Q: The target is a NUDIX family hydrolase from Mycobacteriales: MDEVVQRVAAYQPRSLPPDGMRAATALVLCAEPEPLFVVIRRATRHGDPWSGHAALPGGRCDKSDVDAAATARRETHEEIGLIVGEPVGQLDDIGGRFHKGVVTPVVFQISRAQPLHPDPREVAAAHWVPLSLLEDPKRRTRHPHRKIGPWPAWDYQTGDVPPLDSLIIWGLTHRILSNFLDVIDPAR

The starting binder is: NEEDEENRRRLWRRLRRLGLSKEEIELFIDFVKDNPEYVKALANEMSEEELEEKVFWFFFHVMPQ

Modelled complex:
């Protein structure tokens, strides 16, 4: 974990100018009991096709937020009850190809995995996911969405007692985590 | 049916007012069209702010760059 944090802290992220809506996400890391990061499962509303999708904590920037780190910290606390401190650093801004907007991923560290308290209005479930998932070829898969085509993804099996439920990490979240992996291991 | 078509046309106009291009509107509607109740909610029930946020996350989550 110390090397991971050092590489993120030294990384010079690509920044994008303001363009439409701004949002921030939080990549929250911990060292204990093992290297873990937080993923949430989005809550359901009106049969929303987004129901149950994997995401990082985050949301749109608010006028009261002084920067992206403030947005990511506020949303993390609101969505899952987790208090994080000063950011370790940022990953690259992500701009829209088809629509205006910028997403800024912000990296935080806490020493130990703490219980997560999802707000059921926004979050259906929250998980501490092993960083080793991102390196395991057996967990690589494709997102099954027929209308969009096959997308690279990771399959995280949730729970401790069978039958386990799959949390498919794809799309924006997969792109953020791929940038993270490039930052911490540029030779990969 | 006629109600579903009317809801899709109303949604199209709302998305146009948000500043979406024809291509953006077609992508979004194609994604949601198989859920007529959701289309109805998007067309008639959601605030402009809520609709704008759904559009934003669609293009970042579903249409990866």

A: Every structure and outcome here comes from computational prediction, with nothing measured in a lab.

Q: How does the binder variant F60A+V62L compare with the starting template?

A: It is predicted to bind more weakly. F60, in the binder's fourth helix, lies against target I94, G95, G96, G101 and V103, and alanine loses all of these. Binder position 62 moves from target W50 to I148, and the pose shifts. Losing the ring is a likely cause, though neither substitution is isolated.

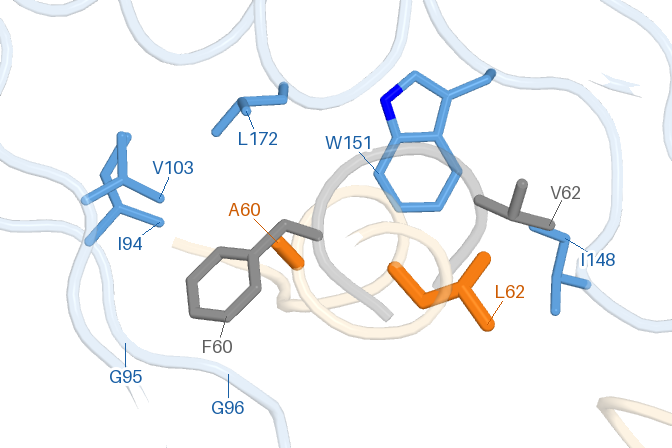
F60A+V62L near target I94, V103 and I148, with old side chains gray, new ones orange and target residues blue. These views use one predicted model apiece and draw its polar contacts as dashes; the discussion ignores those that don't recur across predictions.

Q: Could Y38Q+P64S give the binder a tighter hold?

A: No, the modelled hold is looser. In the third helix, glutamine keeps the tyrosine's contact with target P49 but trades D48 for G47. In the tail, serine meets target R175, whereas proline rests on W151. Both substitutions remove rings, which may reduce nonpolar packing.

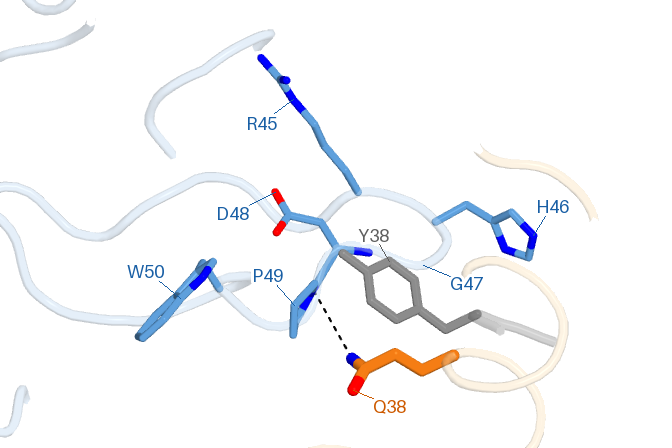
Y38Q beside target G47, D48 and P49.

Q: Tell me what F60T+H61F does to affinity.

A: It lowers predicted affinity. Binder F61 adds target W50 and W170 to the histidine's contact with L172. But T60 reaches only target V103 and L172, leaving the glycine-rich loop around G95. That loss probably outweighs the new aromatic contacts.

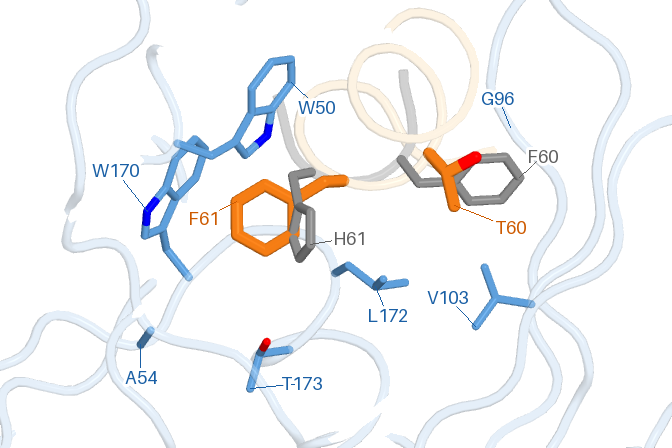
F60T+H61F among target W50, V103, W170 and L172.

Q: Is E53S+F58L a gain-of-affinity pair?

A: No, computed affinity drops sharply. In the template, binder E53 only grazes target R60, while F58 rests against target W50. The variant cannot be placed reliably on the target, so its contacts are unknown.

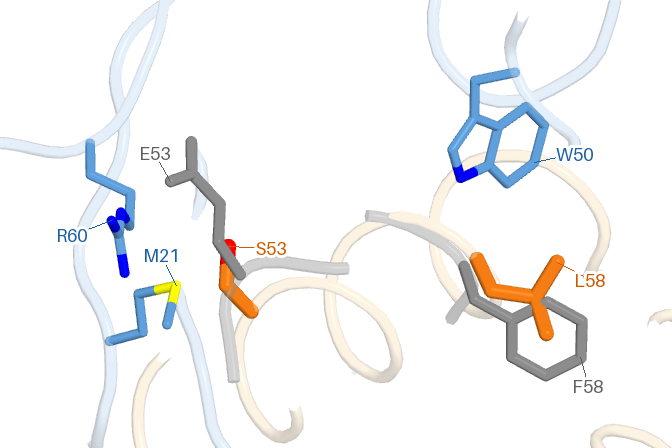
E53S+F58L with target M21, W50 and R60.

Q: Does F58K alone make this a weaker binder?

A: Yes, far weaker in the prediction, again without a dependable bound structure. A flexible, charged side chain replaces the ring beside target W50. Together with the previous step, this suggests that the aromatic pairing anchors the binder.

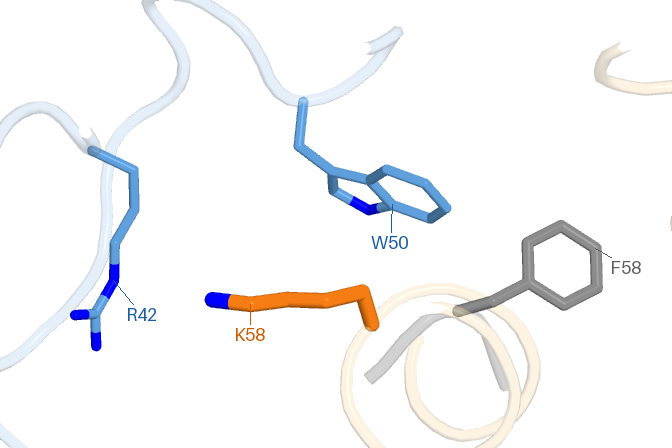
F58K with target R42 and W50.

Q: Does E23R cost anything in binding?

A: No, it gains predicted binding and becomes the template. Glutamate in the second helix hardly reaches target F98, whereas the longer arginine lies against it, plausibly because a positive charge suits an aromatic ring. Elsewhere, binder D30 gains a salt bridge to target R146, while binder E50 loses one to target R45.

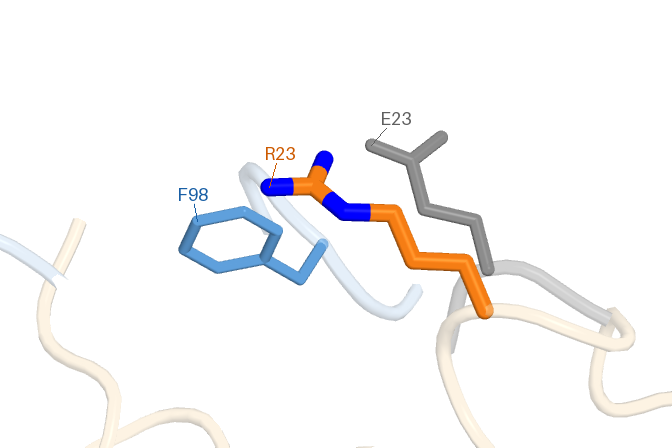
E23R beside target F98.

Q: Describe how the H61Q variant binds compared with this template.

A: It is expected to bind about equally, so the template stays. Histidine sits against target L172, while glutamine only brushes that residue and others, including W50 and W170. Several light contacts may make up for a firmer one.

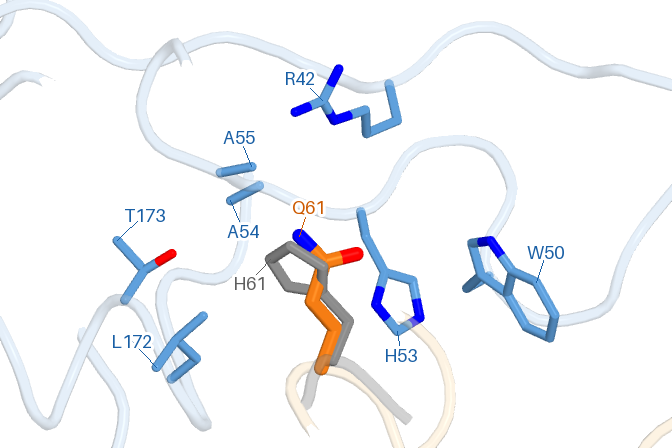
H61Q near target R42, W50, H53 and L172.

Q: Could M63F+P64L tighten the hold?

A: No, the predicted hold is much looser. Binder position 63 keeps target F98 but loses H145 and K147. Binder P64 nestles among target I148, W151, W170 and G171, whereas leucine sits by L172 and R175. Proline's rigid ring may help position the tail.

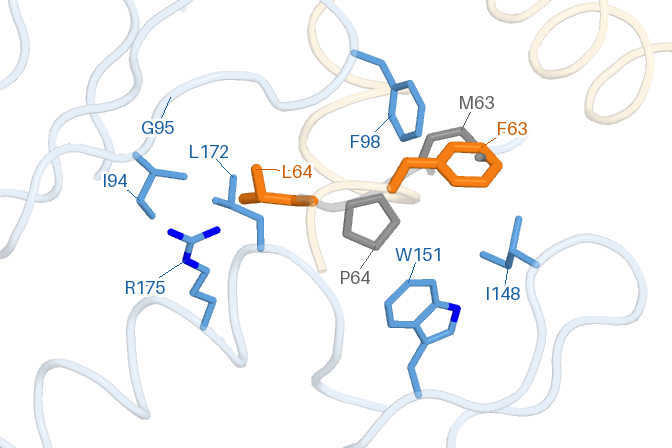
M63F+P64L among target F98, W151, L172 and R175.

Q: What does V55Y do to affinity?

A: It lowers it in the model. Binder V55 touches target H99, while tyrosine meets M21 instead. Binder L20 and E24 also lose interactions with target H99, so the larger side chain may disturb the fit around that histidine.

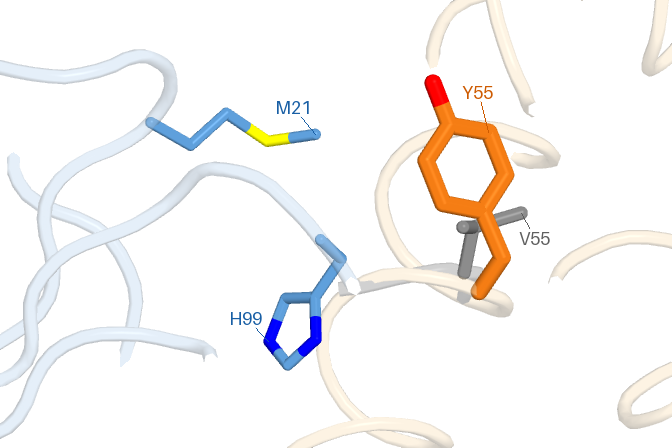
V55Y with target M21 and H99.

Q: Is H61Q+M63F a gain-of-affinity pair?

A: Yes, predicted affinity improves, and both join the template. Binder Q61 now contacts target W50 and W170 and hydrogen-bonds to the backbones of W170 and L172. Binder F63 keeps target F98, gives up H145 and K147, and gains a backbone hydrogen bond with R97. Since H61Q alone changes little, the gain seems to need F63, by itself or in partnership.

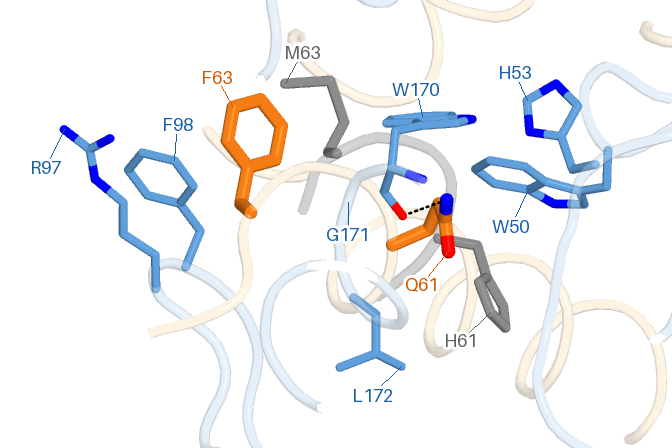
H61Q+M63F among target W50, R97, F98, W170 and L172.

Q: Might W12R+N35F make this a weaker binder?

A: It is predicted to be stronger, in fact, and both are carried forward. Binder position 35 exchanges a hydrogen bond to the target's G47 backbone for packing against P49, a good partner for an aromatic ring. Position 12 has no lasting target contact before or after, so N35F is the likelier contributor, though it is not tried alone.

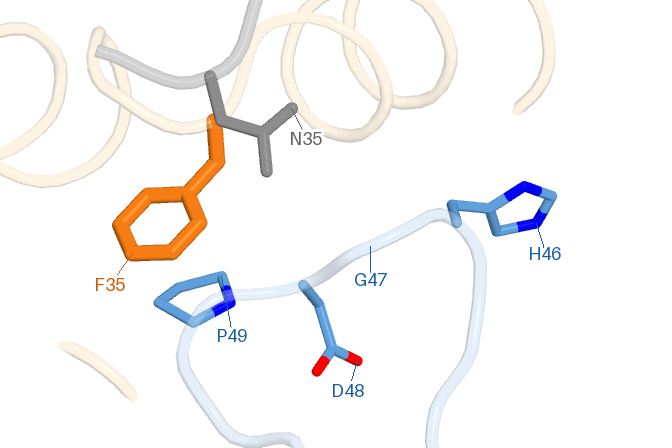
N35F beside the target loop from H46 to P49.

Q: Does P64L+Q65Y cost any binding?

A: Yes, modelled binding falls. Leucine keeps the proline's contact with target L172 and adds R175. Tyrosine has a backbone hydrogen bond to target R97, but loses the glutamine's bond to G95 and its packing on both. Binder Q61 also loses its bond to target W170, suggesting a less well seated tail.

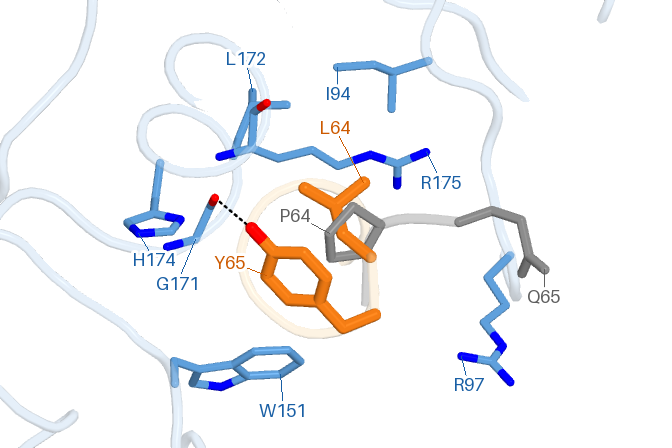
P64L+Q65Y near target R97, L172 and R175, with the old binder overlaid on the new pose.

Q: How does E37L+V55Y bind compared with the template?

A: Far more weakly, by prediction. Binder position 37 still only skims target H46, and position 55 still touches target H99, so the contacts don't explain the drop. Both variants carrying Y55 fare worse, but E37L may contribute here.

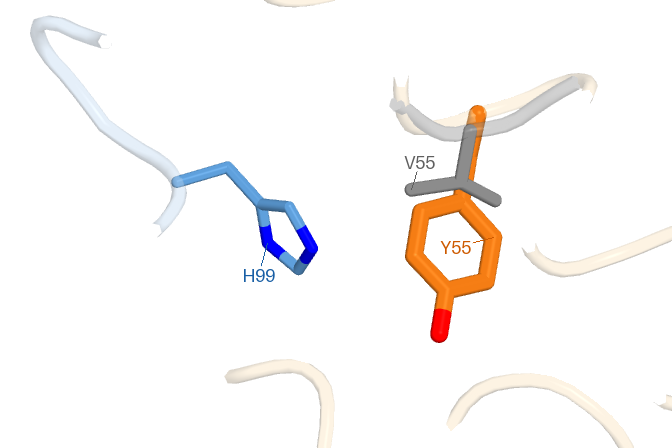
V55Y beside target H99.

Q: Could F31E+F63Q give a tighter hold?

A: No, a looser one is predicted. Binder F31 lies against target P49, W50 and H145; glutamate keeps W50 and hydrogen-bonds to H145 but loses P49. Binder Q63 stays by target F98 and bonds to the G95 and R97 backbones. These polar interactions apparently fail to replace the rings.

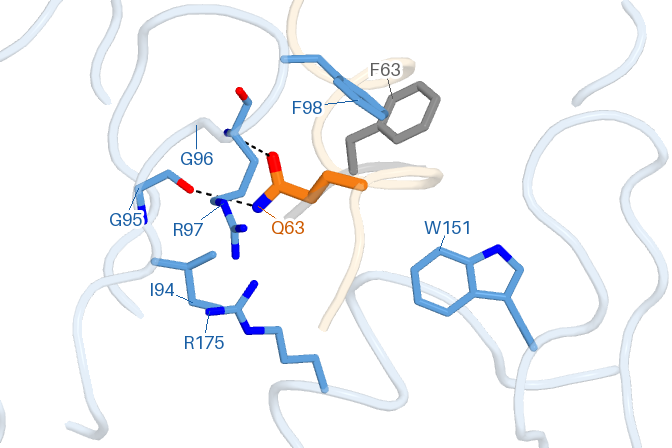
F63Q near target G95, G96, R97 and F98.

Q: Tell me what F63M does to affinity.

A: It lowers computed affinity. The restored methionine touches target K147, giving up F98 and the backbone bond to R97. Binder Q61 also loses its packing with target W50 and its bond to W170. This isolates a benefit of F63, which may help seat its neighbor.

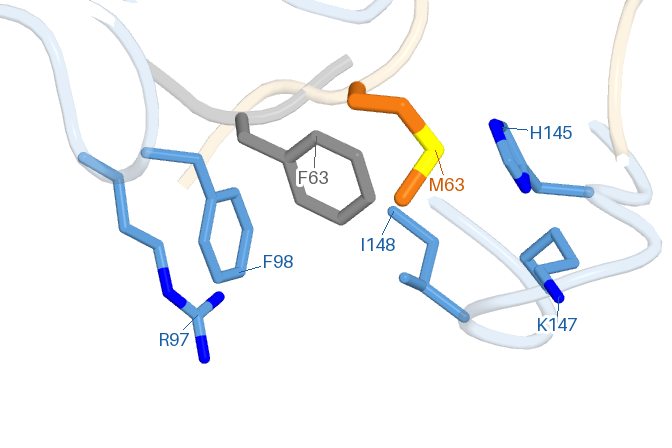
F63M with target R97, F98 and K147.

Q: Is F60M a gain-of-affinity substitution?

A: No, predicted affinity is about unchanged, and the template keeps F60. Methionine loses target K100 but still covers I94, G95, G96, G101 and V103. Set beside the alanine and threonine variants, this suggests that nonpolar reach matters more here than aromaticity.

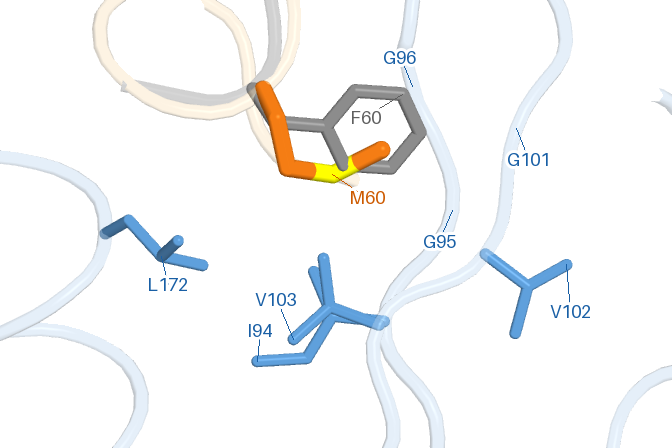
F60M against target I94, G95, G96, G101 and V103.

Q: Which design comes out best overall?

A: The one carrying W12R+E23R+N35F+H61Q+M63F, which has a confidently modelled interface and is predicted to bind far better than the start: NEEDEENRRRLRRRLRRLGLSKREIELFIDFVKDFPEYVKALANEMSEEELEEKVFWFFFQVFPQ

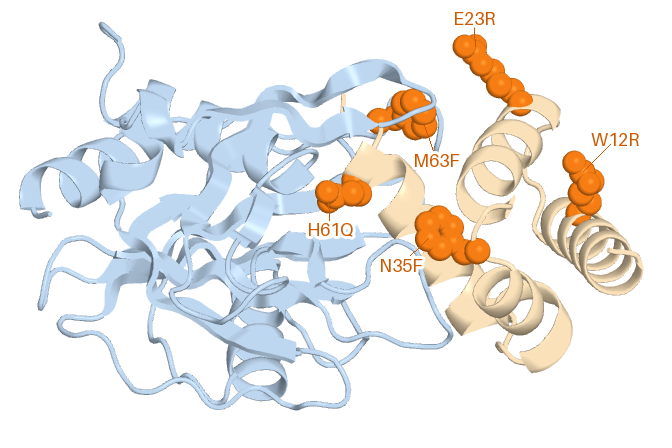
The final complex, with the target pale blue, the binder pale orange and side chains that differ from the start as orange spheres.

Q: What does this target want from a binder?

A: The predictions favor a largely nonpolar fourth helix, with binder F58 against target W50, binder F56 and W57 over target A23 and V103, and phenylalanine or methionine at 60 covering the target's glycine-rich loop. They also favor binder Q61 and F63 bonding to the target's backbone, binder R23 and F63 beside target F98, and, less certainly, rings at binder positions 31, 35 and 38 around target P49.

They disfavor lysine at binder position 58, tyrosine at 55 and a return to methionine at 63. On evidence from paired substitutions only, they also argue against small side chains at 60 and leucine at 58 or 64.